The target is an ArsR family transcriptional regulator from Bacillus.

Target sequence: MSDEQLTDLFKALSNTTRLRIVQLLKDPEKNFPPQFPNQRGEDFPGGVCAGDIQNKIGLVQSTTSRNLSLLQRCGLLENKSVGKWSYYRRNEKVIKQLDCFIRKIL

Starting nanobody, numbered sequentially rather than by an antibody scheme: QLQLVESGGGLVQPGGSLRLSCEASGSGVRLIDGAWYRQAPGKQRELVAWISERGDTGYADSVKGRFTISRDNAKNTVYLQMNSLRPEDTAIYYCAAAVESDGFPSNHWGKGTPVTVSS

Modelled complex:
């Protein structure tokens, strides 16, 4: 993981809203309503639609969209779009890499 | 404010029928997809049936041929016709709906309506 990528991850997490989004997505079945299976498909487990994330965090659409896009671009979240639906889930590979960096390098 | 209101549950003998209704109410709300879930005591919630915006449907294997999901878009309502009911159909039935308003589409739950199938 490059220094640039790590810096982007820390910048993304240094905001209470984005940190909360990542934490809520750790247990989507606890924190969000069920996601309709015909929209997400079985190949994106743990995905939560943008509308449900917006309702949970209580911010307007443009702010929610900006925060989700930033988390996706830095690699903390993965995205799948199906029609009007945008689904997000944690990128556990990237989060594991960040955990290893913190424990071994910092 | 969106609300999902379920009705039509109750006590019925084996072999009987019930019709569940779920109305999505709120200003400017449009029903996209509907579904019925159920949860029996001590079990995890399971999907029973779903209906898409275009009217495509799906069913759990345990209810195929006995249950029919339908919708009335003018009323923003989803129905579940339950025929040939068995004791194992006993559960709390939850409506779930995907709705569109003035933002992202989102998912909502009803409060649940109990169904008991007992002789």

All structures and binding effects described here are computed, and none has been measured.

## Mutant 1: N107V

In the binder's CDR3, N107 lies against target P33, F36, D52 and W85. It hydrogen bonds to target Q35 and D52, with a backbone bond to D52 as well. Replacing it with valine is predicted to be deleterious. The model cannot place the mutant reliably, but a plausible cause is that valine's side chain cannot form hydrogen bonds. The starting design remains the incumbent, the best design so far.

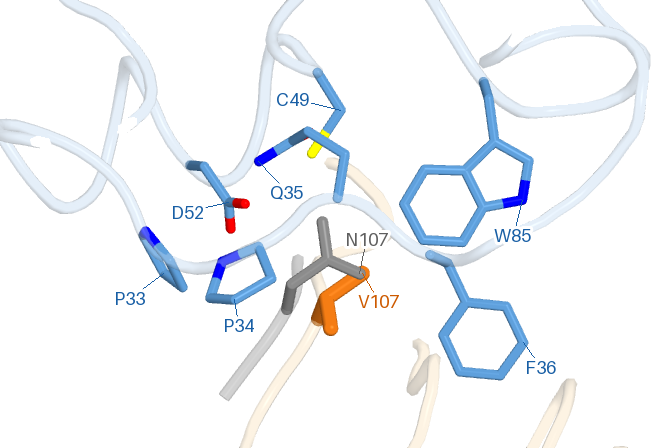
N107V near target Q35, D52 and W85, with the old side chain gray, the new one orange and target residues blue. These views use one predicted model apiece and draw its polar contacts as dashes; the text follows the consensus of the predictions, so the two can differ.

## Mutant 2: P105I

P105, also in CDR3, rests against target K84 and W85. With isoleucine here, computed binding goes down, and the mutation is dropped. No dependable bound structure emerges. Proline restricts the backbone, so it may hold the loop in a shape that suits the target.

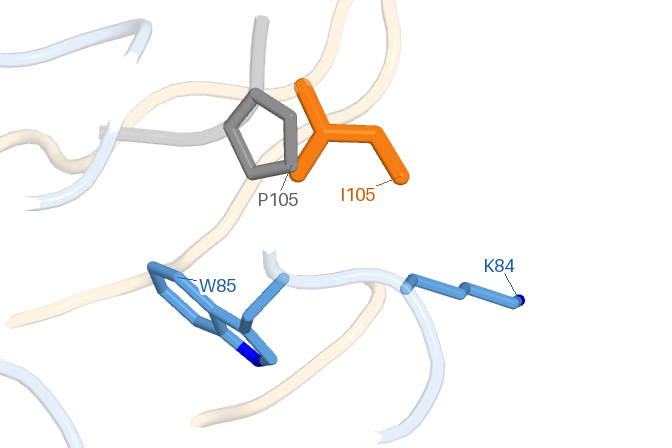
P105I beside target K84 and W85.

## Mutant 3: S106E

The next CDR3 residue, S106, touches target G51. The predicted effect of glutamate is negative, so serine stays. The mutant's placement is uncertain, but a long, acidic side chain may fit poorly against the helix carrying target G51 and the acidic D52.

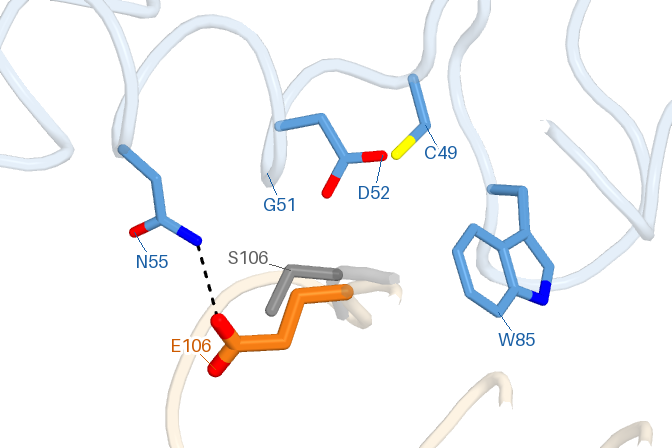
S106E near target G51, D52 and N55.

## Mutant 4: D33W

In CDR1, D33 contacts target F36 and hydrogen bonds to target Q39. Tryptophan is predicted to be beneficial, and this mutant becomes the incumbent. W33 keeps the F36 contact without the hydrogen bond. Binder W50 shifts from target N38 to F36, while binder A35 and A98 lose touch with F36. A broad aromatic surface probably suits this target phenylalanine better than a small charged group does.

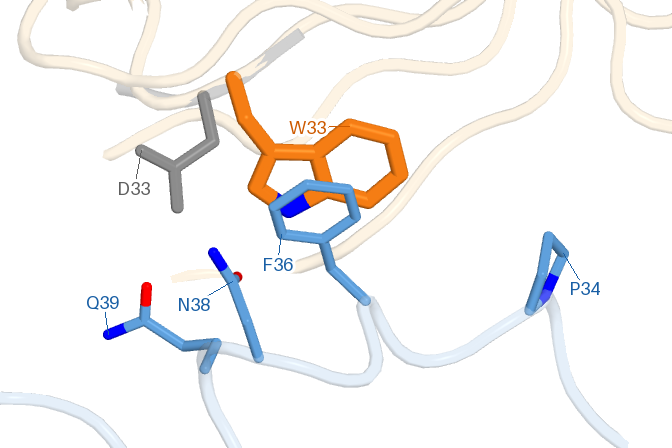
D33W with target F36, N38 and Q39.

## Mutant 5: G103H

G103 in CDR3 only grazes target Q61. Histidine is predicted to be neutral and is not adopted. It makes similarly marginal contact, suggesting that the position has room for a side chain but offers it little to grip.

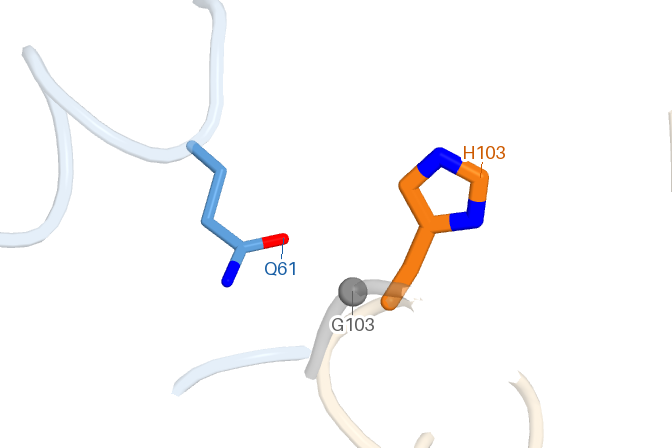
G103H beside target Q61.

## Mutant 6: A96V

A96, at the base of CDR3, has no consistent contact with the target. Computed binding goes up with valine, and A96V joins D33W in the incumbent. V96 reaches target P34, and its extra methyl groups probably fill space beside the nonpolar proline ring.

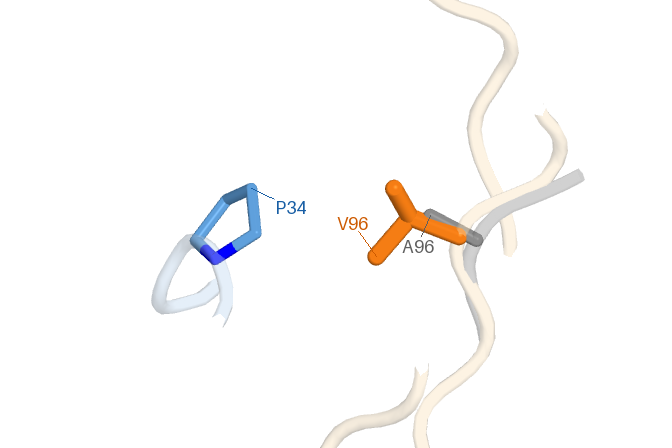
A96V beside target P34.

## Mutant 7: A98G

A98 in CDR3 touches target W85. Trimming it to glycine has a positive predicted effect, making D33W+A96V+A98G the incumbent. G98 hardly reaches W85, but binder E53 in CDR2 gains a salt bridge to target K84. The benefit may be indirect, with the missing methyl group or freer backbone letting nearby loops settle differently.

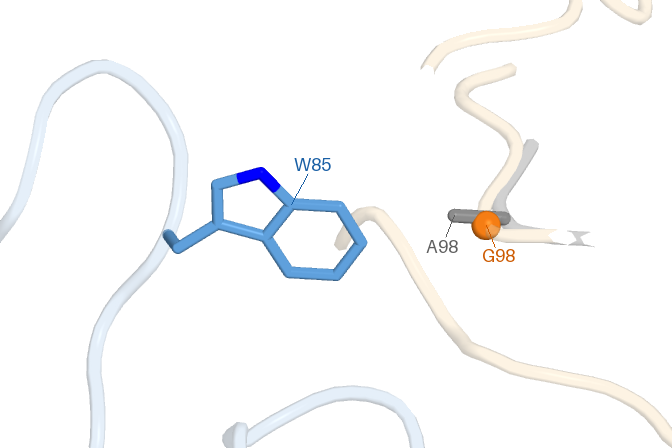
A98G beside target W85.

## Mutant 8: W33D

In the current incumbent, W33 contacts target Q35, F36 and W85. Restoring the original aspartate is predicted to be strongly deleterious, so tryptophan stays. The mutant has no trustworthy bound model, but the result agrees with mutant 4 in suggesting a need for aromatic bulk here.

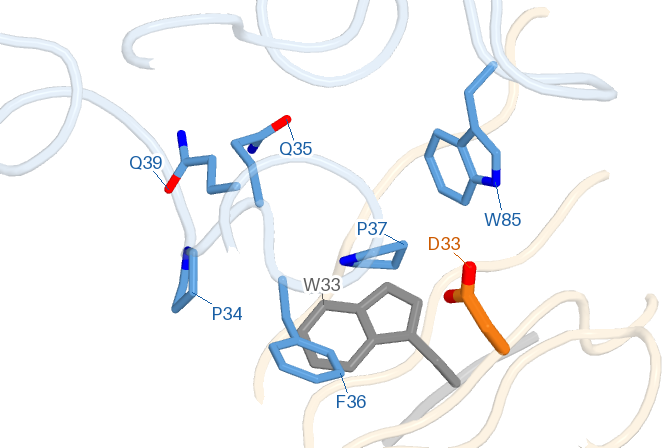
W33D among target Q35, F36 and W85.

## Mutant 9: N107L

Binder N107 still hydrogen bonds to target Q35 and D52 and lies against P33 and W85. With leucine, computed binding goes down sharply, and the incumbent stands. The new contacts cannot be assigned reliably. Leucine is close to asparagine in size, which points to the missing polar amide as the cause.

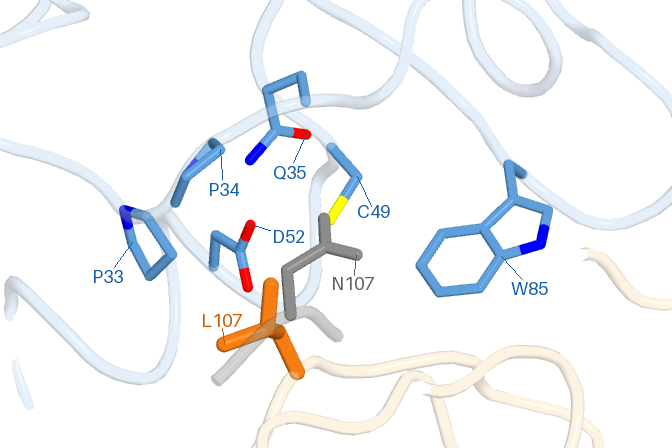
N107L near target Q35, D52 and W85.

## Mutant 10: S106T

Threonine adds a methyl group to binder S106, which sits against target G51. Computed binding is essentially unchanged, and serine is retained. T106 preserves the G51 contact, although binder F104 loses contact with target T64. A small side chain bearing a hydroxyl appears sufficient.

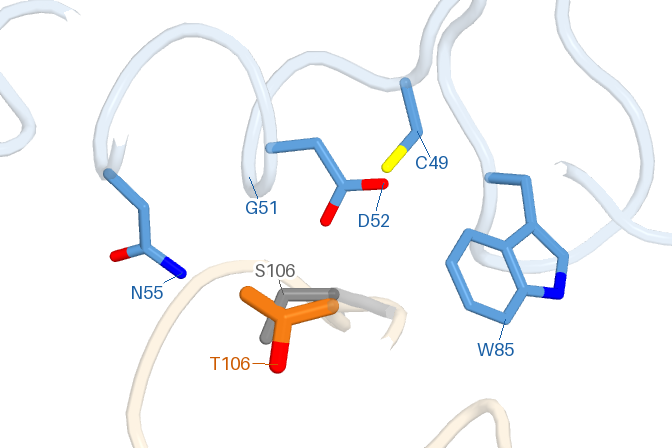
S106T near target G51, D52 and N55.

## Mutant 11: W33V

Valine replaces the binder tryptophan that spans target Q35, F36 and W85. The predicted effect is strongly negative, and the mutant is set aside. V33 reaches only F36. Binder A35 and N107 gain contact with F36, but binder W50 and S52 lose it, and the salt bridge from E53 to target K84 disappears. Hydrophobicity without reach seems inadequate here.

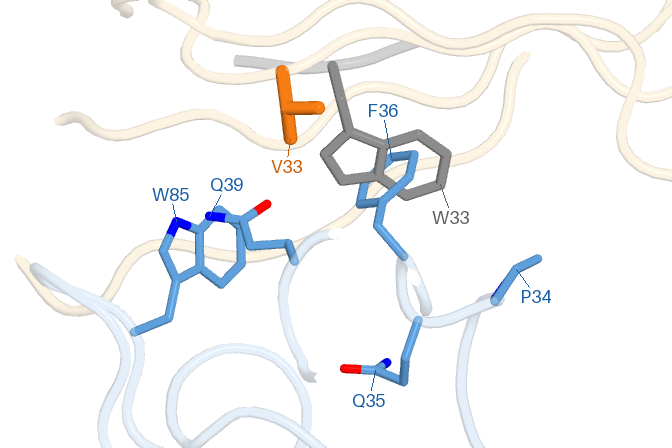
W33V among target Q35, F36 and W85.

## Mutant 12: N107F

Phenylalanine puts a ring in place of the binder amide that bonds to target Q35 and D52. The mutation is predicted to be highly deleterious and is rejected. F107 touches target P33, Q35, F36, C49, D52 and W85 and keeps the backbone bond to D52, but the side-chain hydrogen bonds are gone. Broader contact apparently cannot make up for them.

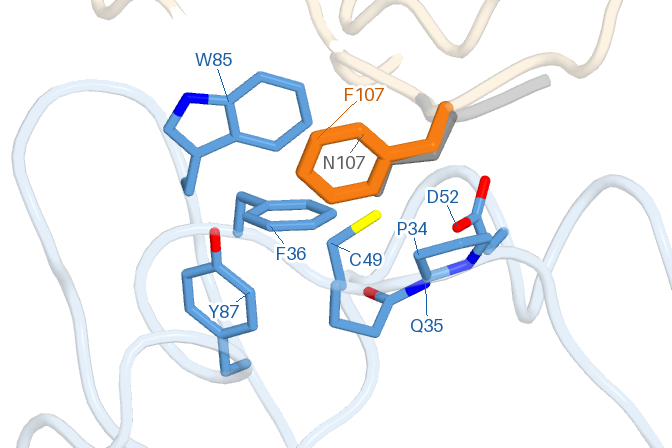
N107F among target Q35, F36, C49, D52 and W85.

## Mutant 13: S106V

Binder S106, against target G51, now becomes valine. Computed binding goes down steeply, leaving the incumbent in place. V106 still touches G51. Target K84 loses its salt bridge with binder E53, though also its proximity to the like-charged binder R30. Valine resembles the tolerated threonine in shape, so the hydroxyl probably matters, although the contacts reveal no hydrogen bond to explain why.

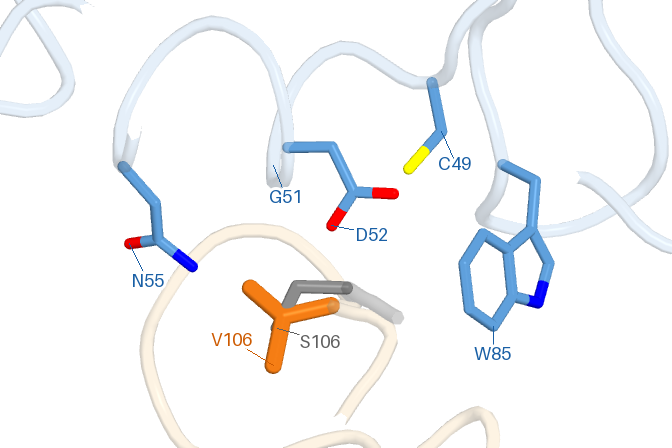
S106V near target G51, D52 and N55.

## Mutant 14: N107Y

Tyrosine replaces binder N107, the hydrogen-bonding partner of target Q35 and D52. The predicted effect is large and negative, so asparagine stays. No reliable complex is obtained. Tyrosine has a polar hydroxyl, but it presumably lies too far from the backbone to stand in for the compact amide.

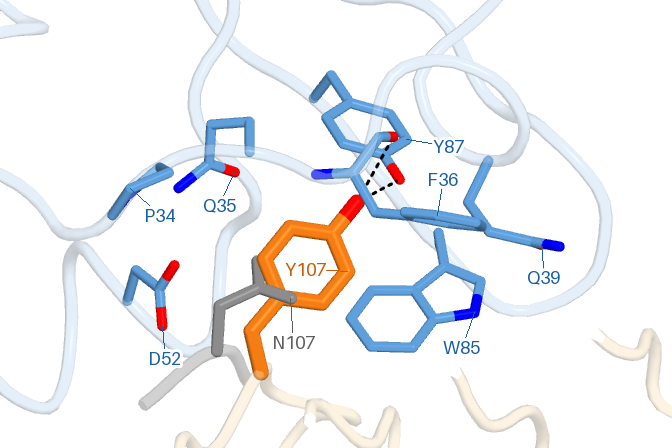
N107Y near target Q35, D52 and W85.

## Mutant 15: W50Y

In CDR2, W50 leans on target F36. Exchanging it for tyrosine is predicted to be neutral, and the incumbent is kept. Y50 maintains that contact and also touches target N38, suggesting that either aromatic residue can serve.

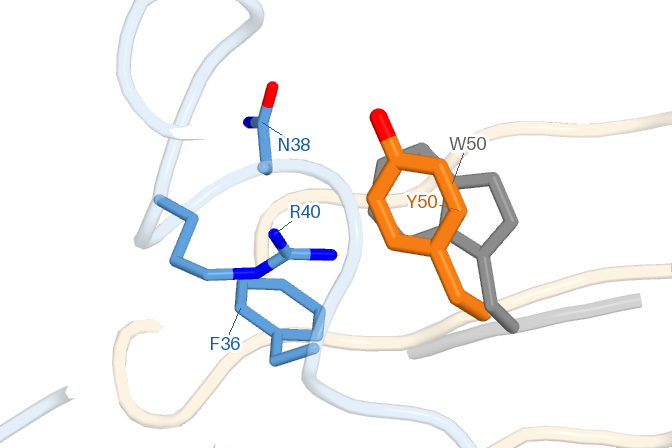
W50Y with target F36 and N38.

## Mutant 16: W33F

Phenylalanine offers a smaller ring where binder W33 meets target Q35, F36 and W85. Computed binding goes down, though less than with valine or aspartate, and tryptophan is retained. F33 touches target F36, Q39 and W85 but not Q35. Binder A35 and L47 gain contact with target F36, and binder F104 with target S65. Meanwhile, binder Y37, S52 and E53 lose their respective links to target P34, F36 and K84. The smaller ring seems to replace tryptophan only in part.

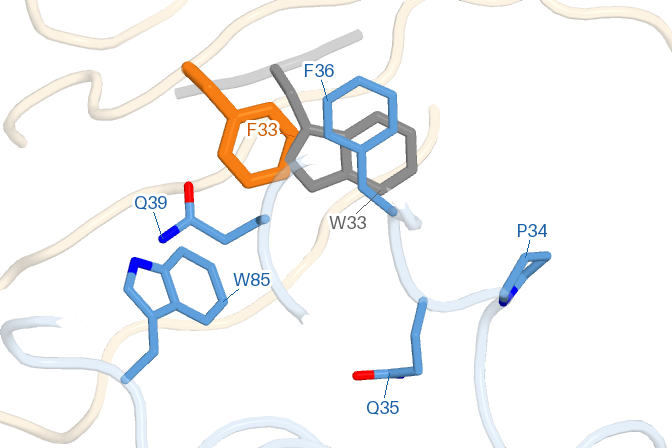
W33F among target Q35, F36, Q39 and W85.

## The final design and the target's preferences

The best design is D33W+A96V+A98G, with a confidently modelled interface and far better predicted binding than the starting nanobody.

Final sequence: QLQLVESGGGLVQPGGSLRLSCEASGSGVRLIWGAWYRQAPGKQRELVAWISERGDTGYADSVKGRFTISRDNAKNTVYLQMNSLRPEDTAIYYCVAGVESDGFPSNHWGKGTPVTVSS

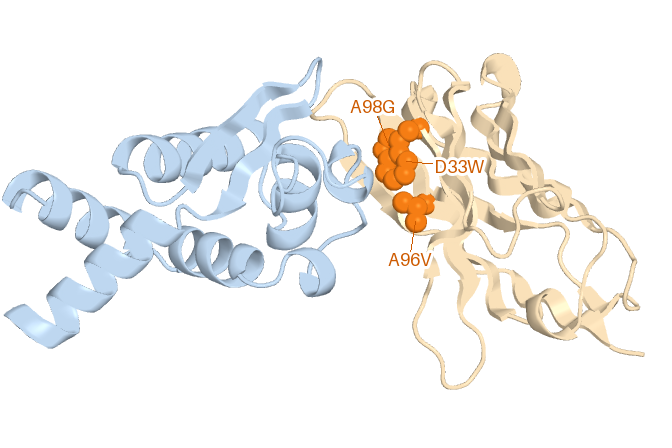
The final complex, with the target pale blue, the binder pale orange and the side chains changed by D33W+A96V+A98G as orange spheres.

The predictions favor a large aromatic residue at binder position 33, preferably tryptophan, against target Q35, F36 and W85. They also favor valine at 96 beside target P34, glycine at 98, and either tryptophan or tyrosine at 50. Further along CDR3, they prefer proline at 105, serine or threonine at 106, and asparagine at 107 to hydrogen bond with target Q35 and D52.

Other modelled contacts are untested by mutation. Binder F104 lies against the target's helices, framework Y37 and W109 meet target P34, and binder E53 and E100 pair with target K84.

The changes to avoid, on these predictions, are smaller side chains at 33, isoleucine at 105, glutamate or valine at 106, and aliphatic or aromatic replacements at 107, even one that touches more of the target.